The target is the RRM domain of human RNA exonuclease 5. The site is a mostly helical surface, bordered by loops and a short strand, where hydrophobic side chains lie among charged ones.

Target sequence: STVYAGPFSKNCNLRALKRLFKSFGPVQSMTFVLETRQPHLCIQYEVLEAAQLAIESLDGILVDGICIKVQRPVT

The binder is a nanobody, starting from this sequence: EVQLLESGGGLVQPGGSLRLSCAASGFTFSNYVISWVRQAPGKGPEWVSGIGKGGNLAYYADSVKGRFTISRDNSKNTLYLQMNSLRAEDTAVYYCARPRTDISGTDPLYRGQGTLVTVSS

Predicted complex (target, then binder):
Amino acid sequence: STVYAGPFSKNCNLRALKRLFKSFGPVQSMTFVLETRQPHLCIQYEVLEAAQLAIESLDGILVDGICIKVQRPVT
Amino acid sequence: EVQLLESGGGLVQPGGSLRLSCAASGFTFSNYVISWVRQAPGKGPEWVSGIGKGGNLAYYADSVKGRFTISRDNSKNTLYLQMNSLRAEDTAVYYCARPRTDISGTDPLYRGQGTLVTVSS
Repeated sequence: STVYAGPFSKNCNLRALKRLFKSFGPVQSMTFVLETRQPHLCIQYEVLEAAQLAIESLDGILVDGICIKVQRPVT
Repeated sequence: EVQLLESGGGLVQPGGSLRLSCAASGFTFSNYVISWVRQAPGKGPEWVSGIGKGGNLAYYADSVKGRFTISRDNSKNTLYLQMNSLRAEDTAVYYCARPRTDISGTDPLYRGQGTLVTVSS
């Protein structure tokens, strides 16, 4: 189950982000997705329930002063 | 200030049961997903279980599925972990953990001091 998270600052602490997203369940992969200005994360959880917990918990939090969006991919 | 206080740990024989509690204060408990994380001696942290805000969505590590049950009582600001059929490999310090709403440091989680569970014959 896939979750898309961001935006993050270019200098974001990837180790802290990995620990945070792993706190909701086992992660298959975590890929940094570069856009023109602000990176995003694509997280693949092993099960849907972990993805749902991550969205429920993290959508709208502040990371390095940026309010991030955490959601399932749209279309 | 966010506070999480774990309790209920102790020494138990293999096959035994324990119920852990986590008393939460300093935040609106019902607004947060909460998890149990454990750390065995000499090892890194291991995610055990997580529970959604209303208590209806729960997930467990494969190593504890069918043996452990997570629950919460939002009216008492308390998280629980019922641990049955305990094994020696369950020996660890158990923490309840909540994500921070502002991550500007190295630790993205609030957690308590932990409660020690020892499973030994």

Every structure and outcome here is a computed prediction, plausible but unmeasured. Residues are numbered sequentially along each chain, without an antibody numbering scheme.

At the start, the binder's CDR1 and CDR2 loops lie against the target helix carrying Leu53 and Glu56. Framework residue Trp47 covers target Ser23 and Phe24, while CDR3 reaches across target Arg19, Leu20 and Val63. Each trial is compared with the baseline, the best design so far.

Trial 1. Does Pro99Leu leave binding intact?

Result: No, it severely impairs predicted binding. Pro99 in CDR3 rests against target Phe24, and with leucine there the binder cannot be placed reliably. Leucine is bulkier and lacks proline's backbone constraint, so either crowding or a reshaped loop could be responsible. Pro99 stays.

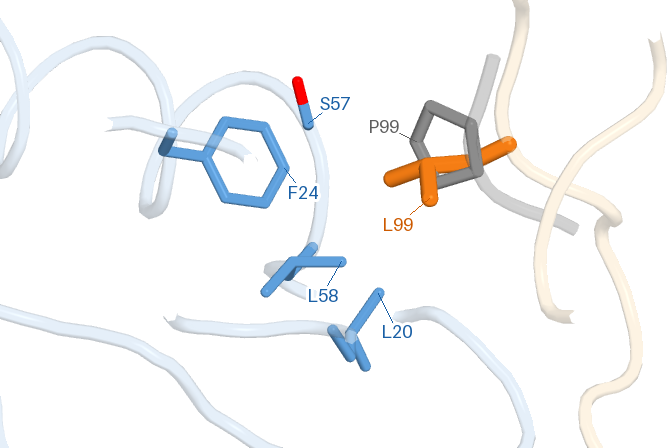
Pro99Leu near target Leu20, Phe24, Ser57 and Leu58, with the old side chain gray, the new one orange and target residues blue. Only one of the repeated predictions is pictured each time, with dashes for its possible hydrogen bonds; the text goes by what most predictions agree on, which may be fewer bonds.

Trial 2. Does Leu57Arg + Thr101Gly + Ser104Arg weaken binding?

Result: No, it strengthens predicted binding, and this becomes the baseline. In CDR2, Leu57 lies against target Glu49, Gln52 and Leu53, whereas Arg57 hydrogen-bonds to Gln52. In CDR3, Thr101 only grazes target Ile61 and Leu62, while Gly101 forms a backbone hydrogen bond with Leu62. Ser104 has no lasting partner, but Arg104 reaches target Asp64. Arginines plausibly suit these acidic surroundings, though no single change can take the credit here.

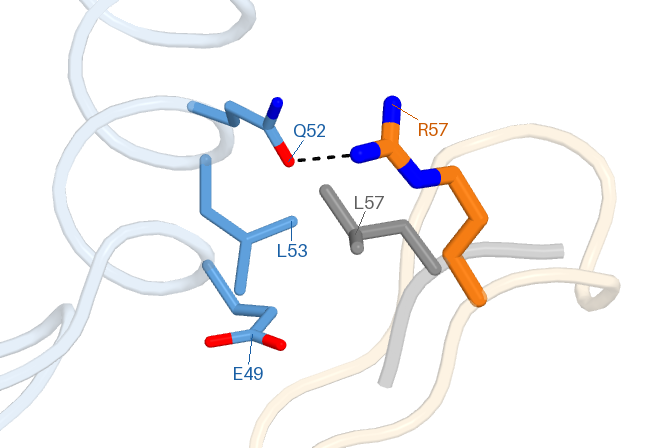
Leu57Arg beside target Glu49, Gln52 and Leu53.

Trial 3. Which way does affinity move with Gly101Thr?

Result: Upward, in the prediction, so Thr101 joins both arginines in the baseline. The restored threonine keeps the backbone bond to target Leu62, which evidently does not require glycine, and its side chain now packs against target Ile61. Elsewhere, binder Arg57 gains a salt bridge to target Glu56, and binder Tyr59 a hydrogen bond to the backbone of target Phe24. These gains seem to outweigh contacts lost by binder Val33 and Lys53.

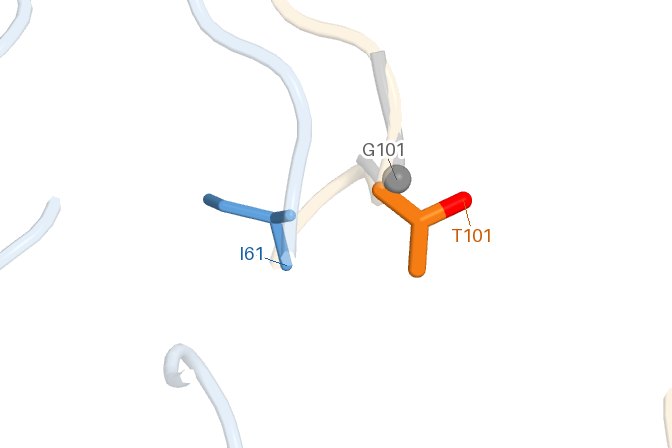
Gly101Thr beside target Ile61.

Trial 4. Suppose we introduce Asn56Gly: what happens to binding?

Result: Predicted binding drops sharply, and Asn56 stays. This CDR2 residue has no consistent contact with the target, yet the glycine variant finds no convincing bound position. The contacts do not explain this. Glycine may loosen the loop that carries the neighboring Arg57.

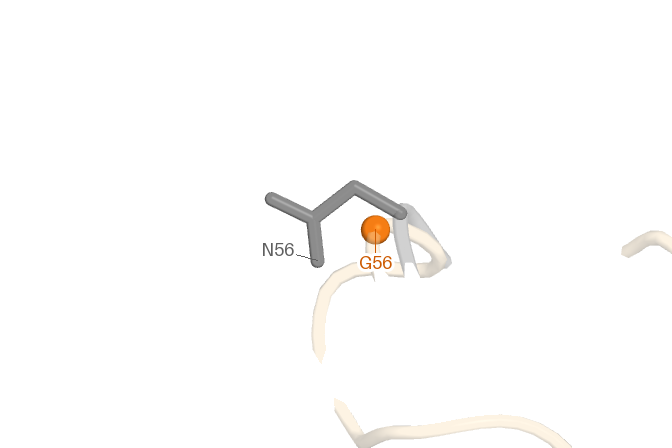
Asn56Gly laid onto the baseline's pose, with no target residue close enough to draw.

Trial 5. Can the Arg57Leu variant out-bind the baseline?

Result: No, it is predicted to fall far short. In the baseline, Arg57 forms salt bridges with target Glu49 and Glu56. Leucine touches target Glu49, Gln52 and Leu53 but offers no charge, and binder Tyr59 also loses its hydrogen bond to target Phe24. A greasy side chain appears a poorer match than arginine for this polar stretch of helix. Arg57 stays.

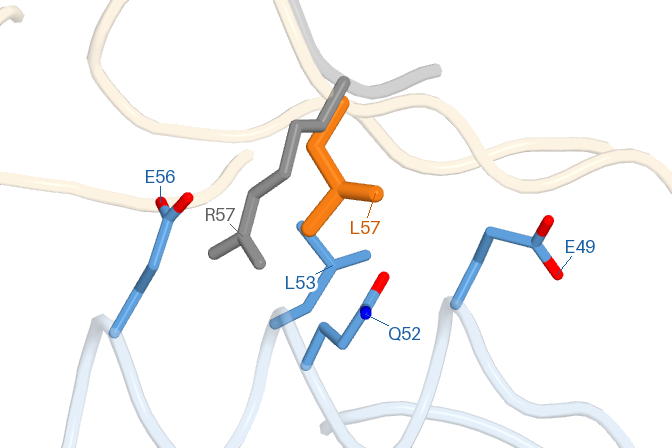
Arg57Leu near target Glu49, Gln52, Leu53 and Glu56, with the old binder laid onto the new pose.

Trial 6. Does Val33Trp + Tyr59Phe + Asp102Thr leave binding intact?

Result: No, modelled binding is badly impaired, and the set is dropped. Val33 in CDR1 touches target Phe24 and Leu53, but tryptophan keeps only Leu53. Tyr59 in CDR2 hydrogen-bonds to the target's Phe24 backbone and nestles among Phe24, Val47, Glu49, Ala50 and Leu53. Phenylalanine, lacking the hydroxyl, loses that bond and retains only Glu49. In CDR3, Thr102 merely brushes target Leu62, where Asp102 sits against it. Any of these losses could contribute.

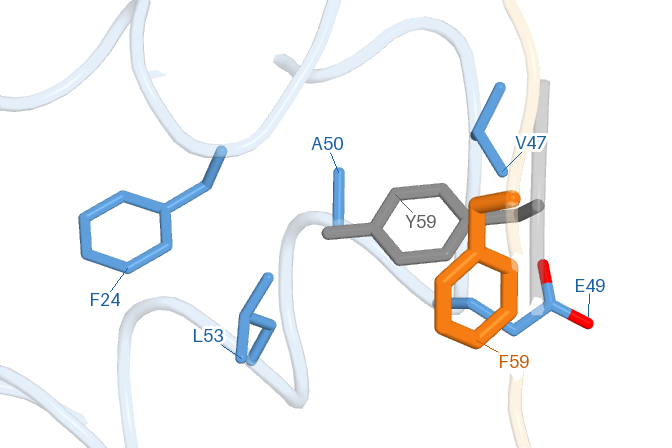
Tyr59Phe among target Phe24, Val47, Glu49, Ala50 and Leu53.

Trial 7. Does Ser35His + Tyr59Met + Pro108Tyr weaken binding?

Result: Yes, greatly, according to the prediction, so the baseline stands. Ser35 in CDR1 and Tyr59 hydrogen-bond to the target backbone at Ser23 and Phe24 respectively, while Pro108 in CDR3 lies on target Ala16, Arg19 and Leu20. The variant has no trustworthy pose to inspect. Methionine cannot reproduce tyrosine's hydrogen bond, and the new rings may be too large, but these effects cannot be separated.

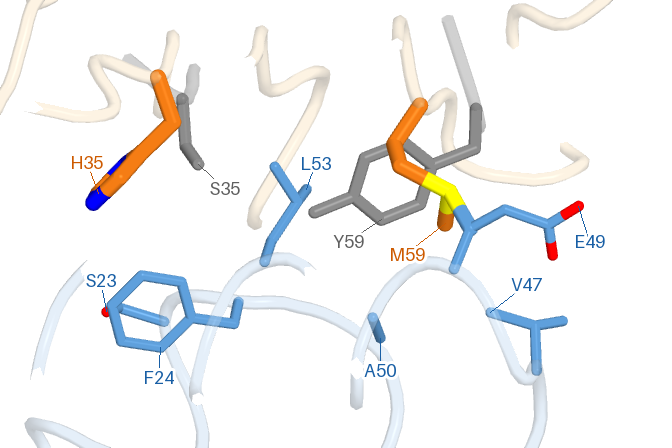
Tyr59Met and Ser35His near target Ser23, Phe24, Val47, Glu49, Ala50 and Leu53.

Trial 8. In which direction does affinity move with Leu109His?

Result: Steeply downward, as computed, and Leu109 stays. This CDR3 leucine packs against target Leu20 and Ser23, and with histidine the binder's placement becomes uncertain. A polar ring is probably a poor substitute for that hydrophobic contact, although it might also disturb the loop itself.

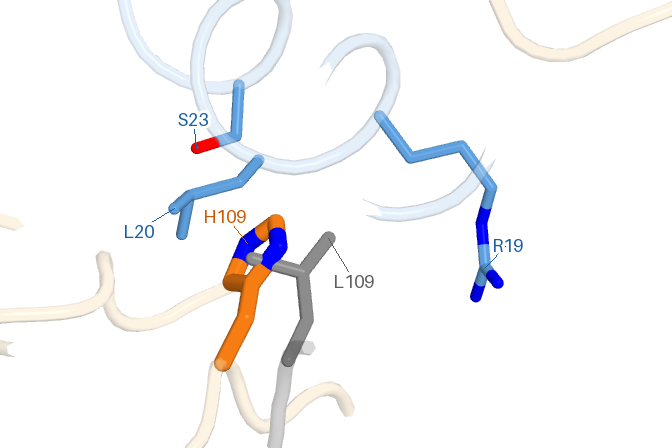
Leu109His laid onto the baseline's pose, near target Arg19, Leu20 and Ser23.

Trial 9. What happens to binding if we introduce Tyr59Thr + Pro99Tyr + Pro108Lys?

Result: Predicted binding decreases greatly, and none of the changes is kept. Thr59 preserves the hydrogen bond to target Phe24 but no longer packs against Phe24 or Val47. Tyr99 gives up proline's contact with target Leu20 and reaches Ser57 instead. Lys108 loses proline's hold on target Ala16, Arg19 and Leu20, perhaps repelled by Arg19. The common thread is lost hydrophobic packing, though each change's share is unknown.

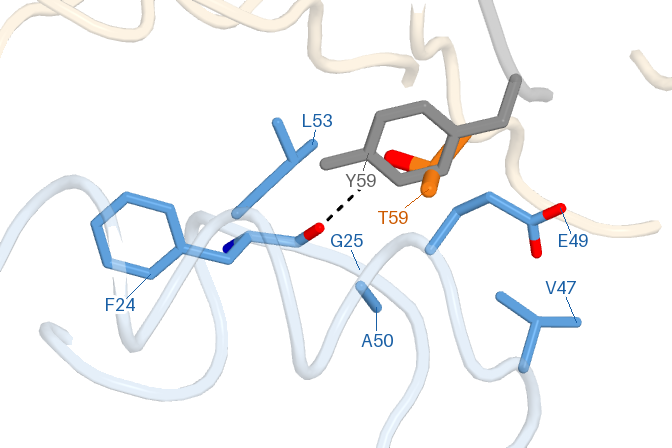
Tyr59Thr among target Phe24, Gly25, Val47, Glu49, Ala50 and Leu53.

Trial 10. Can the Phe29Ile variant out-bind the baseline?

Result: No, the prediction is about a tie, and Phe29 stays. Neither side chain at this CDR1 position makes lasting contact with the target. Binder Val33 and Lys53 pick up contacts around target Glu56, with no clear benefit.

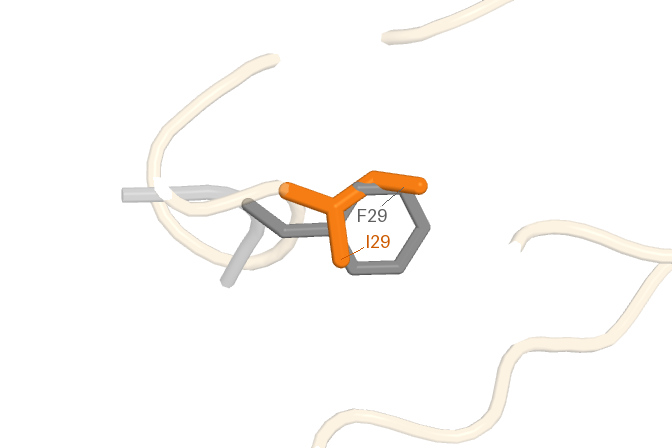
Phe29Ile, with no target residue near enough to show.

Trial 11. Does Pro108Val leave binding intact?

Result: Yes, and it improves predicted binding, so Val108 enters the baseline. Valine covers the same target residues as proline: Ala16, Arg19 and Leu20. Nearby, binder Thr106 settles against target Ala16, while binder Asp107 loses its salt bridge to target Arg19. Valine is still compact and hydrophobic but frees the backbone from proline's ring, which may let CDR3 sit better on the helix.

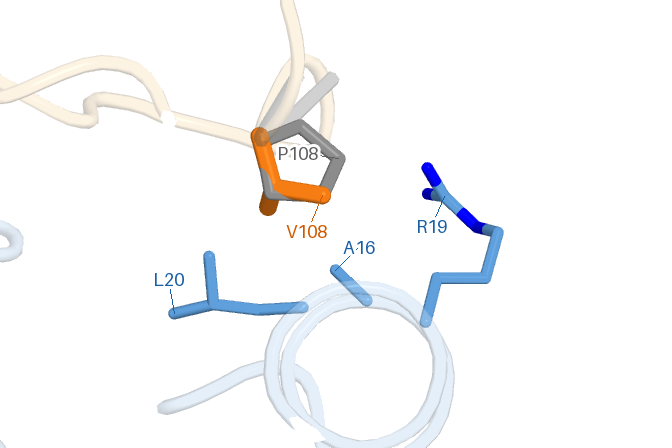
Pro108Val against target Ala16, Arg19 and Leu20.

Trial 12. Does Arg57Ala + Asp102Glu + Gly105Arg weaken binding?

Result: No, predicted binding looks unaffected, and the baseline is retained. Arg57 now lies along target Gln52 and Leu53, with a hydrogen bond to Gln52 and a salt bridge to Glu56, whereas alanine only skims Leu53. Glu102 touches target Leu62 as aspartate does. In CDR3, Gly105 hardly meets the target, but Arg105 hydrogen-bonds through its backbone to target Asp64. That gain may offset the loss at position 57, or alanine may simply be better tolerated there than leucine.

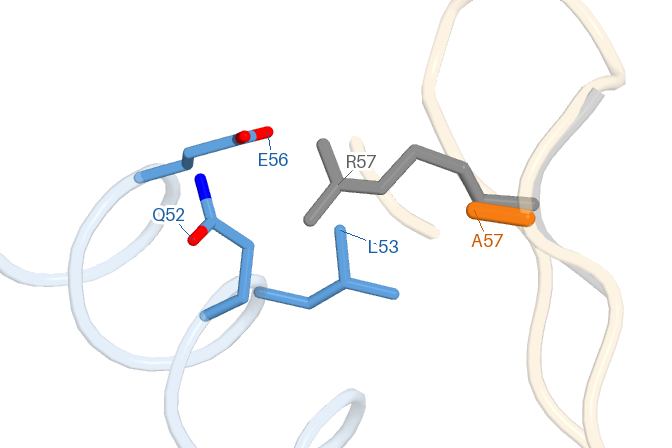
Arg57Ala beside target Gln52, Leu53 and Glu56.

Trial 13. Which way does affinity move with Thr101Ile + Thr106Asp + Leu109Asp?

Result: Far downward, in the prediction, and the set is discarded. In the baseline, Thr101 engages target Ile61 and Leu62, Thr106 touches target Ala16 and bonds through its backbone to Arg19, and Leu109 rests on target Ser23. The variant yields no dependable complex. Putting charged aspartates into packed positions is probably costly, in keeping with the sensitivity of Leu109 in trial 8, but Ile101 could also contribute.

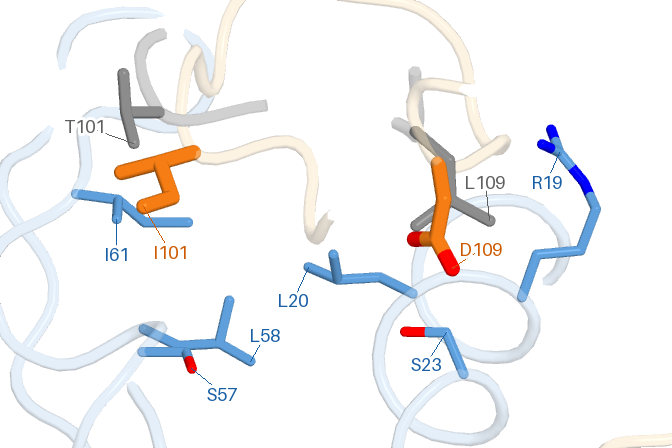
Thr101Ile and Leu109Asp laid onto the baseline's pose, near target Arg19, Leu20, Ser23, Ser57, Leu58 and Ile61.

Trial 14. Suppose we introduce Gly52Ser + Gly55Glu + Asp102Asn: what happens to binding?

Result: Computed binding stays put, as does the baseline. In CDR2, position 52 only grazes target Leu53 either way, and position 55 still has no regular partner. Asn102 keeps the contact with target Leu62, suggesting that charge matters little there. Binder Pro99 slips off target Leu20 without evident cost.

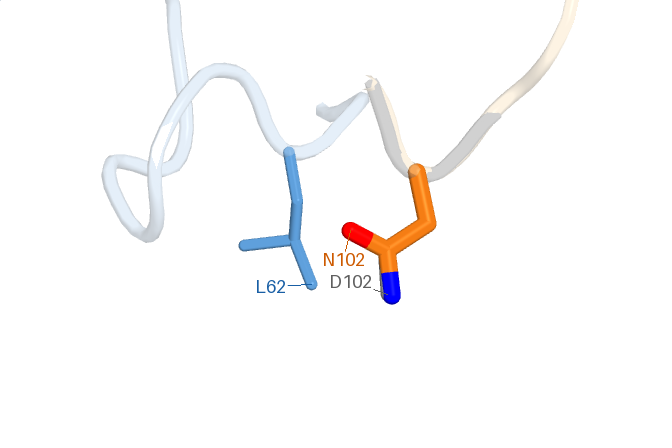
Asp102Asn beside target Leu62.

Trial 15. Can Val33Trp alone out-bind the baseline?

Result: No, its predicted binding falls far short, and Val33 stays. Tryptophan keeps valine's contacts with target Phe24 and Leu53 and adds Ser23, while binder Arg57 loses its hydrogen bond to target Gln52. These shifts hardly explain so large a drop. The bulky ring may prevent close seating, and it could account for part of the loss in trial 6.

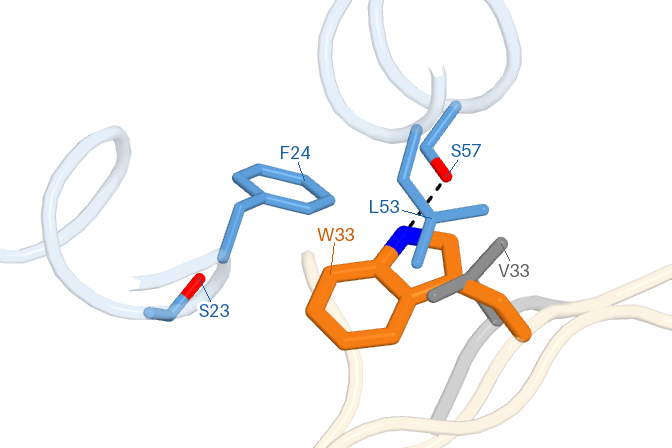
Val33Trp near target Ser23, Phe24, Leu53 and Ser57.

Trial 16. Does Lys53Arg leave binding intact?

Result: Yes, predicted binding is essentially untouched, and Lys53 stays. Both side chains at this CDR2 position are positive, and both make only glancing contact with target Glu56. Having an opposite charge nearby does not guarantee a salt bridge.

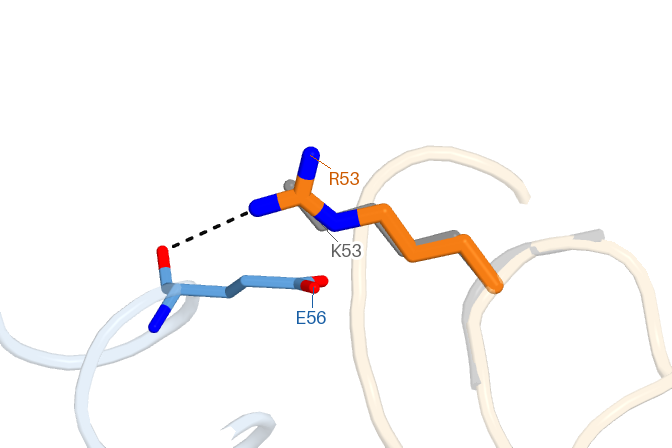
Lys53Arg near target Glu56.

Trial 17. Does Arg57Lys + Pro99Leu + Thr106Asp weaken binding?

Result: Yes, modelled binding is much weaker, and the baseline holds. With no credible pose, we cannot follow Arg57's bonds to target Gln52 and Glu56, Pro99's packing against target Leu20, Phe24 and Leu58, or Thr106's contacts with target Ala16 and Arg19. Pro99Leu is damaging alone in trial 1 and may suffice here, so this says little about the other changes.

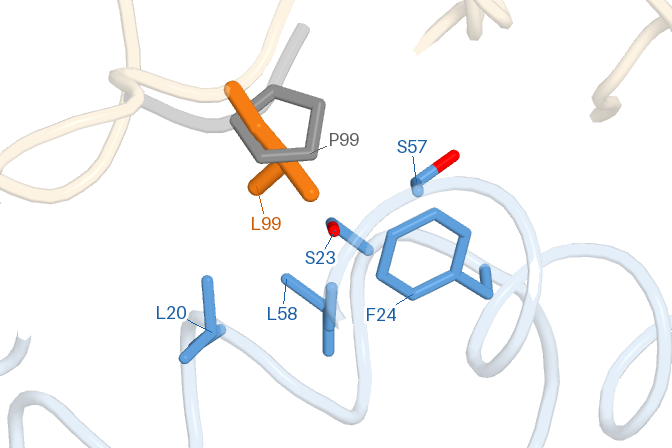
Pro99Leu among target Leu20, Ser23, Phe24, Ser57 and Leu58.

Trial 18. In which direction does affinity move with Pro99Ala?

Result: Nowhere; predicted affinity stays about level, and Pro99 is kept. Alanine scarcely reaches target Leu20, Phe24 and Leu58, which proline packs against. Neither that packing nor the ring seems essential, which points to bulk as the likelier problem with leucine.

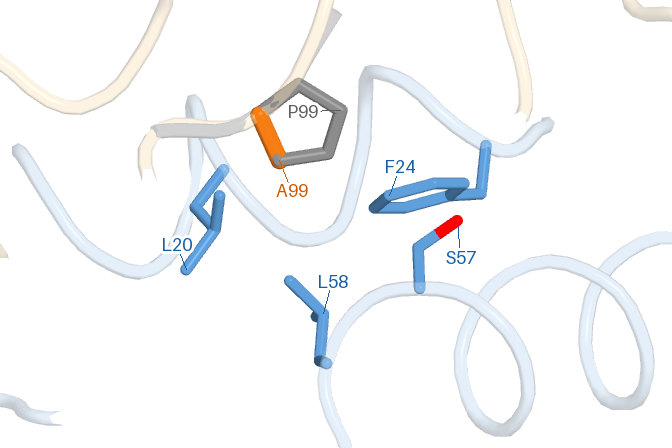
Pro99Ala near target Leu20, Phe24, Ser57 and Leu58.

The best design overall comes from trial 11 and differs from the start by Leu57Arg + Ser104Arg + Pro108Val. It is predicted to bind far better than the start, with moderate confidence in the modelled interface.

Its sequence: EVQLLESGGGLVQPGGSLRLSCAASGFTFSNYVISWVRQAPGKGPEWVSGIGKGGNRAYYADSVKGRFTISRDNSKNTLYLQMNSLRAEDTAVYYCARPRTDIRGTDVLYRGQGTLVTVSS

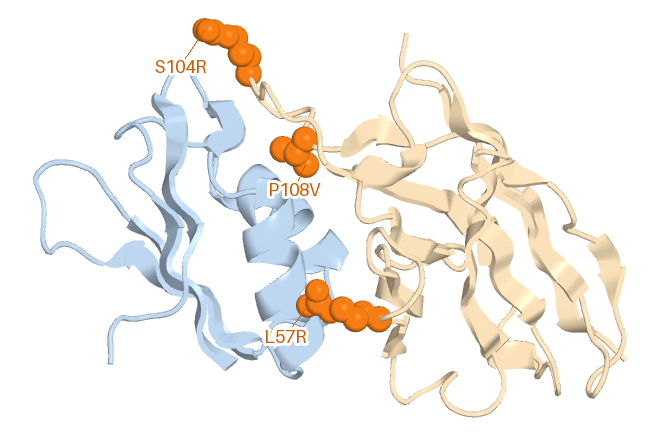
The whole final complex, with the target pale blue, the binder pale orange and the side chains that differ from the start as orange spheres.

What does this target want from a binder? The predictions favor a close fit around its hydrophobic Leu20, Phe24 and Leu53. On the binder, that means compact side chains: valine at 33, proline or alanine at 99, and valine over proline at 108, with leucine beside it at 109. Binder Ser35, Trp47 and Tyr59 hold the region around target Ser23 and Phe24. Tyrosine supplies both broad packing and a hydrogen bond, and every variant replacing it fares much worse, although each carries other changes too.

At the edges, the predictions favor arginine over leucine at binder position 57, facing target Gln52 and Glu56, though alanine ties in one combination. Binder Thr101 and Ile103 pair their backbones with the target around Leu62, and threonine beats glycine at 101. Arg104 is carried along without a test of its own, while positions 29, 52, 53, 55 and 102 tolerate some substitution.

The changes to avoid are those predicted to be costly even alone: bulk at binder positions 33 and 99, leucine at 57, a polar residue such as histidine at 109, and glycine at 56, a position that appears to matter without steadily touching the target.